# Designing a nanobody against a nuclear transport factor 2 family protein

The target is a nuclear transport factor 2 family protein from the Bacteroidota/Chlorobiota group.

Target sequence: MADKDVDKLEPLFHEKSKFVHMGSTWGKDAELAIIESGRIWYKKADVHDVVVEVFDDTAIIWNRITLVAEVGGNEITNEFTVTEVYKNVNDEWKMLNLTFSSVRDNHRIAR

Starting nanobody (the binder, numbered sequentially): DVQLVESGGGLVQPGGSLRLSCAASESLSRFLSMAWYRQGPGEQRELVAVITISGAASYADSVKGRFTISRDNAKNMVYLLMSNLRPEDTAVYYCNRDRDGPWGQGTQVTVSS

Modelled complex:
Amino acid sequence: MADKDVDKLEPLFHEKSKFVHMGSTWGKDAELAIIESGRIWYKKADVHDVVVEVFDDTAIIWNRITLVAEVGGNEITNEFTVTEVYKNVNDEWKMLNLTFSSVRDNHRIAR
Amino acid sequence: DVQLVESGGGLVQPGGSLRLSCAASESLSRFLSMAWYRQGPGEQRELVAVITISGAASYADSVKGRFTISRDNAKNMVYLLMSNLRPEDTAVYYCNRDRDGPWGQGTQVTVSS
Repeated sequence: MADKDVDKLEPLFHEKSKFVHMGSTWGKDAELAIIESGRIWYKKADVHDVVVEVFDDTAIIWNRITLVAEVGGNEITNEFTVTEVYKNVNDEWKMLNLTFSSVRDNHRIAR
Repeated sequence: DVQLVESGGGLVQPGGSLRLSCAASESLSRFLSMAWYRQGPGEQRELVAVITISGAASYADSVKGRFTISRDNAKNMVYLLMSNLRPEDTAVYYCNRDRDGPWGQGTQVTVSS
């Protein structure tokens, strides 16, 4: 999300969710705390490609993005393929994992 | 089961703006994505914009930079903000879930001087 709206993000995240940033793992509470504090401000995500696959009660969304973020007052731009994993719990999708993976070249998600 | 009702269409001059609304009868968290499509006279329905459950948004090249898709989970609403409208944007606009759900009646957008 591009804002500090923790109230809207918390219900989406499974209690055991993990978030992978540059190889480091964060839990749900740590991810929400960073968003709420504004230590990393996700200003804009330009989505170039999206793939959604459903496997019974599990789903995966891949996003190819250009992400503009402000970290410690410095604006940075990164190219990522982002993997989001979801589980259906009581007829609602909950995020289990979000992983940012760096991309060096122009890349489209395989079909 | 799930009902999607489009609204907000109308007649607007070139360069104008409109905001389309899609009201869902159920929580948006039940769907991995929501999308807007449009169908012009004598044309096939085409994808305009998609927003995923996590808020990632993508757009057809023809509307990129002019249209913005958004969602409000508390209100079960998905929006399409259209700006700098052109005559070629004239169409019936439809919202749909997971790109494959049943279609509603749509809302007509007409861009004409």

All structures and binding effects here are computed predictions, not experimental measurements.

## L32S + A56M

What happens if CDR1 trades a leucine for serine while CDR2 gains a methionine?

Result: Predicted binding is greatly reduced, and the mutant cannot be docked reliably. Binder L32 rested against the target's V52, A59, I61, Y86 and W93, while binder A56 only grazed target V47 and N63. Small, polar serine probably covers that hydrophobic patch poorly, though methionine may share the blame.

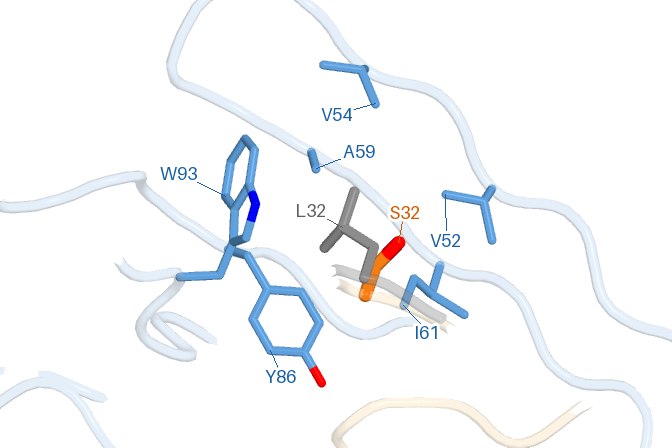
L32S laid onto the earlier pose near target V52, I61 and W93, with the old side chain gray, the new one orange and target residues blue. Throughout, dashed lines are the polar contacts of just the one model drawn; the description keeps to bonds found in a majority of the models.

## T52H + S58W

Does CDR2 benefit from larger, aromatic side chains?

Result: The mutant ranks far worse, with no trustworthy placement. Binder T52 lay against target I61, and binder S58 against target V47. Either ring might be too bulky for these strand surfaces.

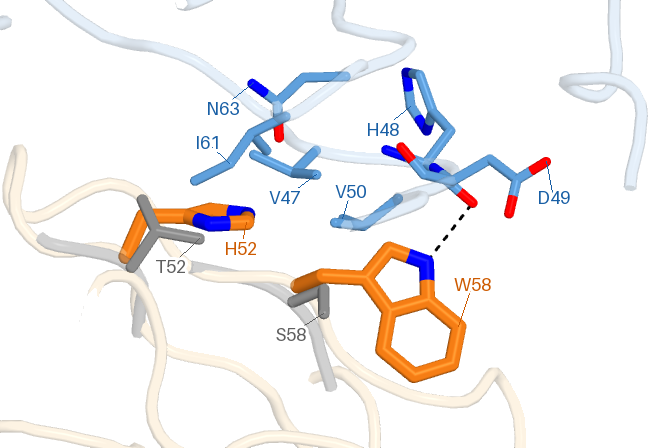
T52H and S58W near target V47, V50 and I61.

## I53R + A57T

How does CDR2 fare with an added positive charge and a threonine?

Result: The pair is expected to hurt badly, leaving the binding mode uncertain. Binder I53 nestled against the target's L12 and Y86, whereas binder A57 only brushed target V47. Putting a charge at a hydrophobic contact is the likelier problem, but neither replacement is tested alone.

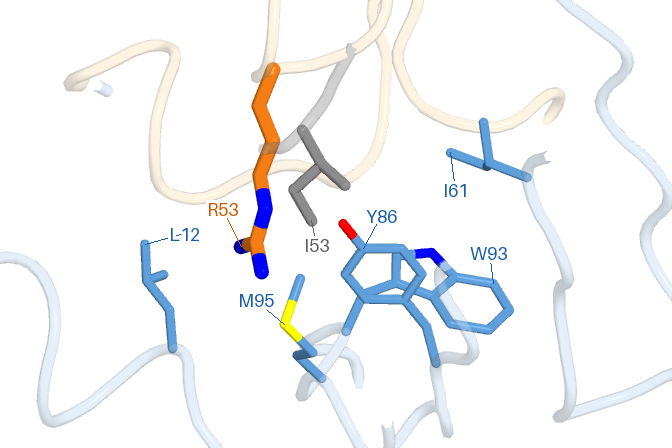
I53R near target L12, Y86 and W93.

## R30G + T52S

Can a CDR1 arginine and a CDR2 threonine both be trimmed?

Result: This mutant scores far below the starting design and finds no dependable orientation. Binder R30 leaned on target D91, formed a salt bridge with it, and hydrogen-bonded to the backbone of target W93. Glycine removes that side chain, while serine lacks a methyl group that may help binder T52 meet target I61. Either loss could matter.

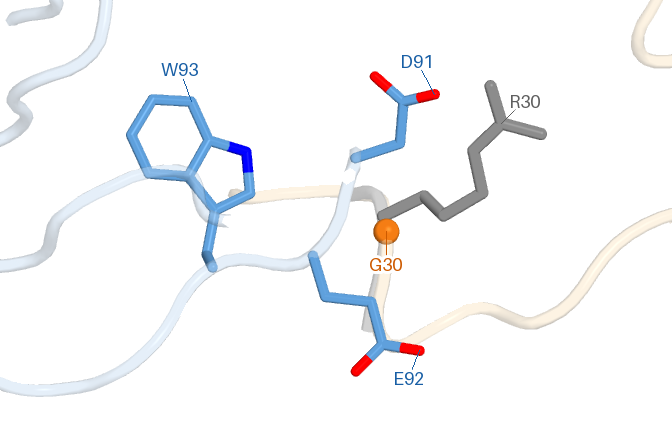
R30G near target D91, E92 and W93.

## S54G + A56S

What if CDR2 loses a hydroxyl at one position and gains one nearby?

Result: Predicted binding is improved, and this becomes the best design so far. Binder position 54 exchanges a hydrogen bond to target E84 for a backbone hydrogen bond to target Y86. Binder S56 now sits against target V47 and hydrogen-bonds to target N63, although binder S58 loses its hold on V47. Glycine may let the loop settle while serine finds a polar partner, but their contributions cannot be separated.

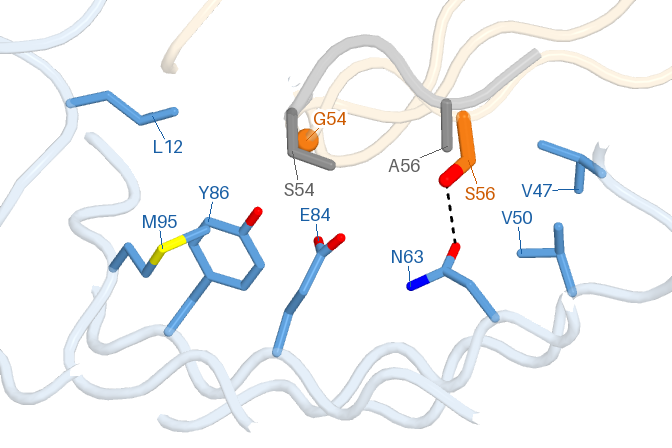
S54G and A56S near target V47, N63, E84 and Y86.

## L32D + G54S

What follows from placing aspartate in CDR1 and restoring the CDR2 serine?

Result: The mutant ranks far worse than the best design so far, and its position on the target is unresolved. Binder L32 had covered target V52, A59 and W93, and binder G54 had supplied the bond to target Y86. The starting design docked with serine at 54, so suspicion falls mainly on a charge facing the hydrophobic patch.

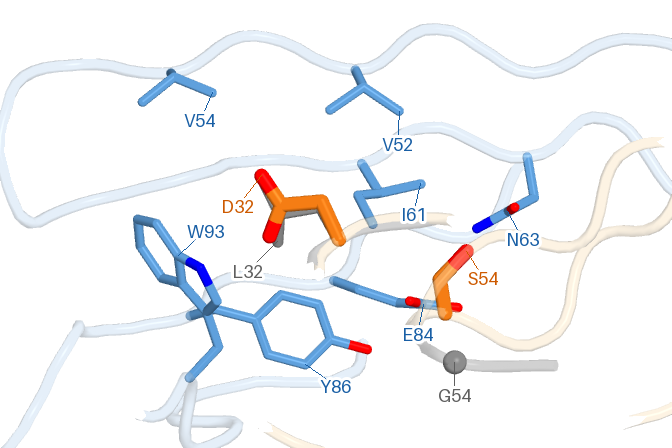
L32D and G54S laid onto the earlier pose near target V52, E84, Y86 and W93.

## T52E + I53P

Do glutamate and proline suit neighboring CDR2 positions?

Result: Predicted binding drops sharply, and no convincing complex emerges. Binder T52 and I53 had contacted the target's I61, L12 and Y86. Glutamate brings charge to a nonpolar surface and proline restricts the backbone, so either could be disruptive.

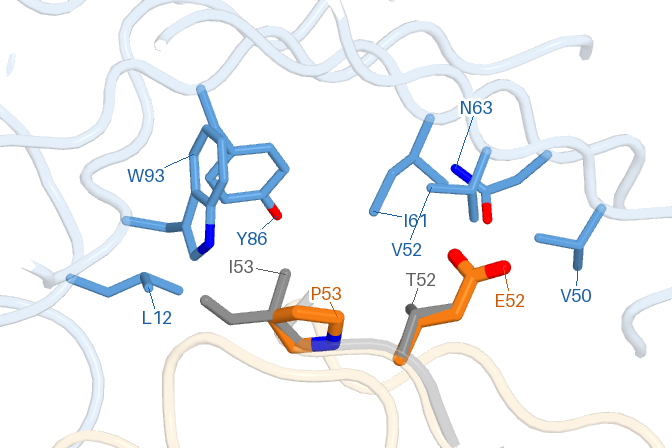
T52E and I53P laid onto the earlier pose near target L12, I61 and Y86.

## S29N

Does exchanging a hydroxyl for an amide in CDR1 matter?

Result: The mutant scores above the best design so far and takes its place. Binder position 29 keeps the same backbone-to-backbone hydrogen bond with target W93, so the contacts do not explain the gain. Asparagine might favor the local loop shape.

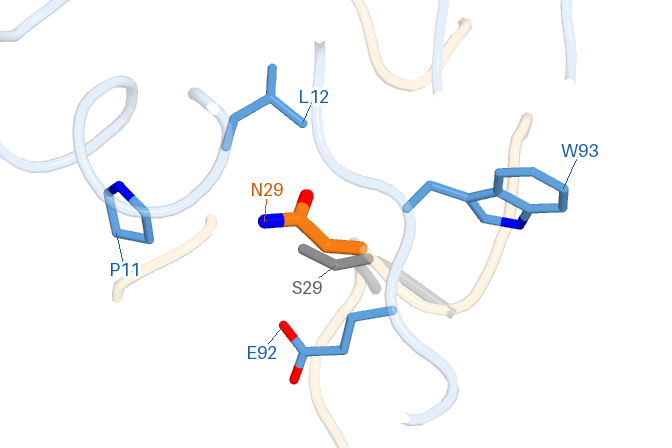
S29N near target P11, E92 and W93.

## S27L

What does a hydrophobic side chain do early in CDR1?

Result: It is expected to hurt, and serine stays. Both side chains only skim target E92, an acidic residue with little to offer leucine. Binder R30 regains its bond to the target's W93 backbone, which had lapsed, so the contacts leave the decline unexplained.

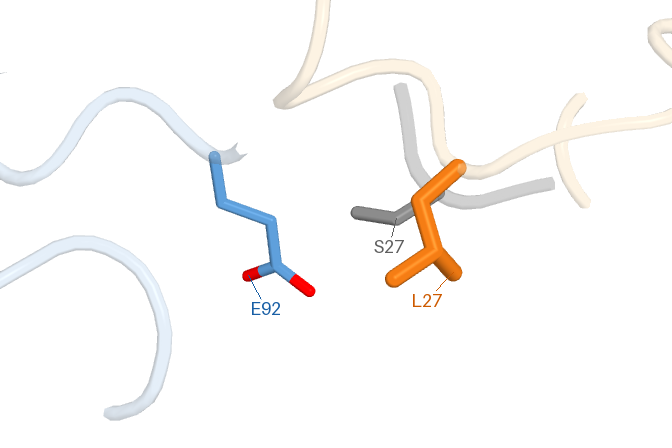
S27L near target E92.

## R30G + G54Q

What if CDR1 gains a glycine while CDR2 gives one up?

Result: This mutant ranks far worse and cannot be placed with confidence. Glycine removes the binder R30 side chain that paired with target D91. Binder G54, by now only lightly touching the target's M1, E84 and Y86, becomes a glutamine that may crowd the site. Both replacements remain suspects.

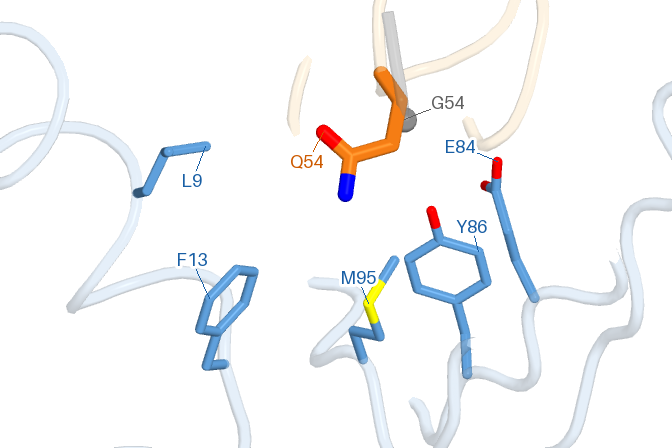
G54Q near target E84, Y86 and M95.

## L32E

Can glutamate, with a longer reach than aspartate, stand in for the CDR1 leucine?

Result: Predicted binding is severely reduced, with no reliable docking. This single replacement isolates binder position 32. The target's V52, A59 and W93 apparently need a nonpolar partner, since burying a carboxylate there would strip away its water without compensation.

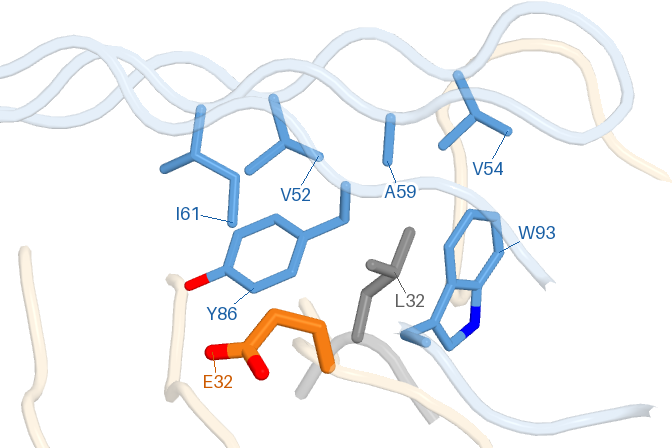
L32E near target V52, A59 and W93.

## N29D + G54T

How do an acid in CDR1 and a branched residue in CDR2 combine?

Result: The mutant scores far below the best design so far, and the binder shifts. Binder D29 loses the backbone bond to target W93, perhaps repelled by the target's D91 and E92, and binder R30 no longer rests on D91. Binder T54 makes only glancing contacts around target E84 and Y86. New interactions, including a salt bridge from binder D61 to target R108, do not compensate.

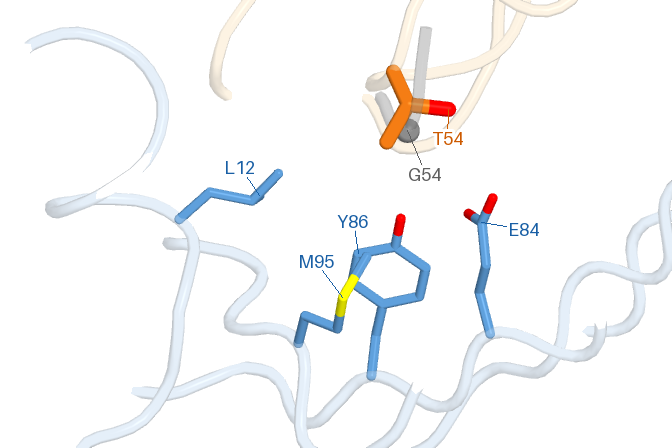
G54T near target L12, E84 and Y86.

## S33T + D100V

What comes of adding a methyl group in CDR1 and removing a charge from CDR3?

Result: The mutant ranks better and becomes the best design so far. Binder T33 lightly touches target V52, where serine made no lasting contact, while binder position 100 has no persistent target contact before or after. Binder R30 gains the bond to the target's W93 backbone but loses its salt bridge with target D91. These modest changes do not clearly explain the gain, and neither replacement can claim it alone.

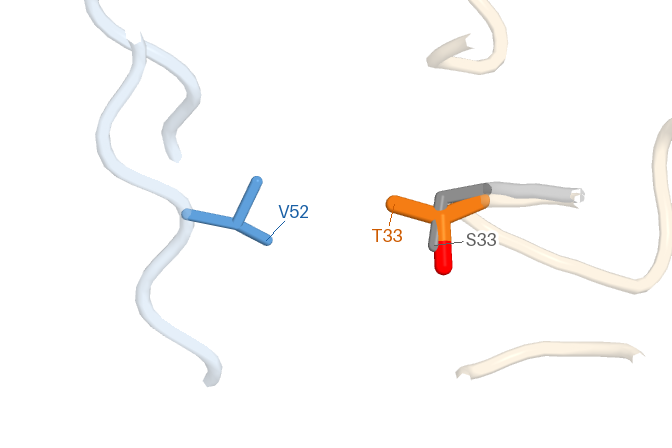
S33T near target V52.

## L32P

Is proline, also nonpolar, a substitute for the CDR1 leucine?

Result: It is expected to hurt greatly. Binder P32 still meets target W93 and picks up target V54, but loses target V52 and A59. Leucine's reach and shape therefore seem to matter alongside its hydrophobicity.

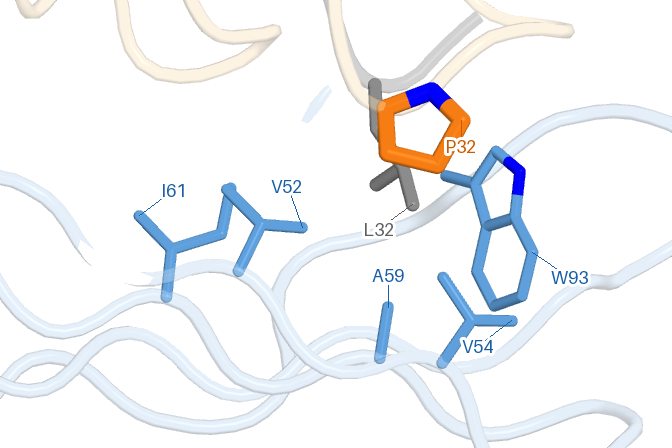
L32P near target V52, V54, A59 and W93.

## G54D

Can aspartate make use of the CDR2 glycine's position?

Result: Predicted binding is reduced. Where glycine just brushed target E84 and Y86, binder D54 hydrogen-bonds to target N63 but presses against the like charge of E84. Binder T52 also loses target I61, and framework D72 loses its salt bridge to target K8. Repulsion and lost contacts plausibly outweigh the new bond.

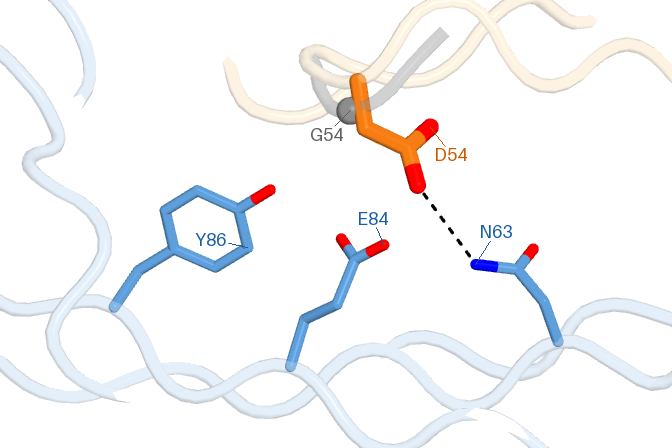
G54D near target N63, E84 and Y86.

## F31Y

Does a hydroxyl on the CDR1 phenylalanine make a difference?

Result: Predicted binding is essentially unchanged, so phenylalanine stays. Either ring makes only marginal contact with target W93, and the hydroxyl appears to find no partner on the target.

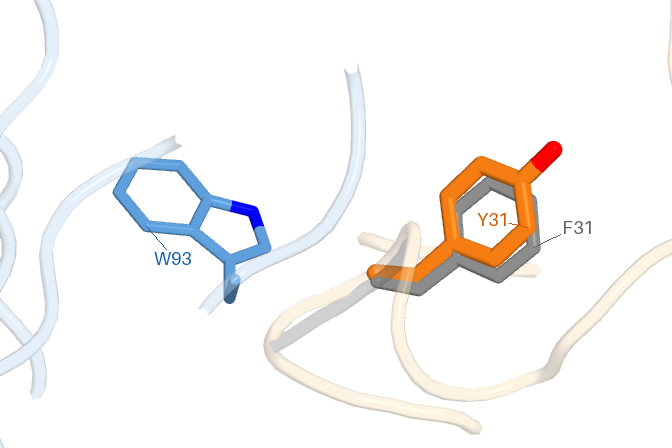
F31Y near target W93.

## N29L + R30S

Can leucine and serine take over adjacent CDR1 positions?

Result: The mutant ranks far worse, without a credible docked arrangement. Binder N29 and R30 had both hydrogen-bonded to the target's W93 backbone, and R30 also lay along target D91. Losing arginine or altering the loop's shape could undo this attachment.

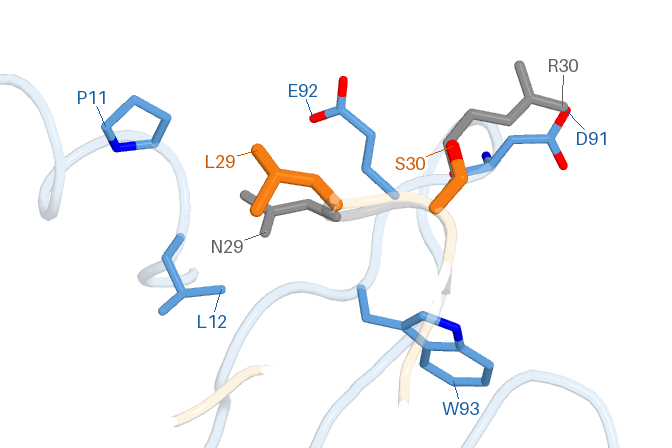
N29L and R30S near target D91, E92 and W93.

## What this target wants from a binder

The best design overall carries S29N + S33T + S54G + A56S + D100V. It ranks far better than the start, and its predicted interface is moderately confident.

Final sequence: DVQLVESGGGLVQPGGSLRLSCAASESLNRFLTMAWYRQGPGEQRELVAVITIGGSASYADSVKGRFTISRDNAKNMVYLLMSNLRPEDTAVYYCNRDRVGPWGQGTQVTVSS

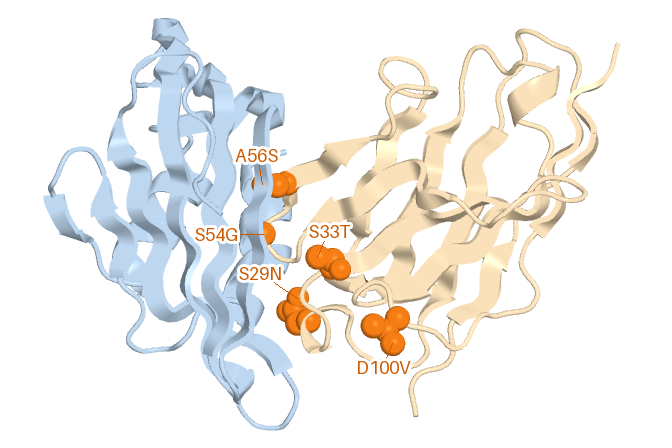
The whole final complex, with the target pale blue, the binder pale orange and side chains that differ from the start as orange spheres.

The predictions favor a hydrophobic center, with binder L32 against target V52, A59 and W93, binder I53 against target L12 and Y86, and binder T52 against target I61. The evidence is firmest for leucine at 32, since positions 52 and 53 were only changed in paired replacements.

Around that center, they favor polar attachments: binder N29 bonded to the target's W93 backbone, R30 along target D91, S56 bonded to target N63, and framework D72 paired with target K8. Glycine is preferred at binder position 54, and T33 and V100 are supported only as a pair.

They argue against charge or proline at binder position 32, leucine at 27, and an acid at 54 beside target E84. More tentatively, they discourage removing the binder's R30 or putting bulky or charged replacements at 52 and 53.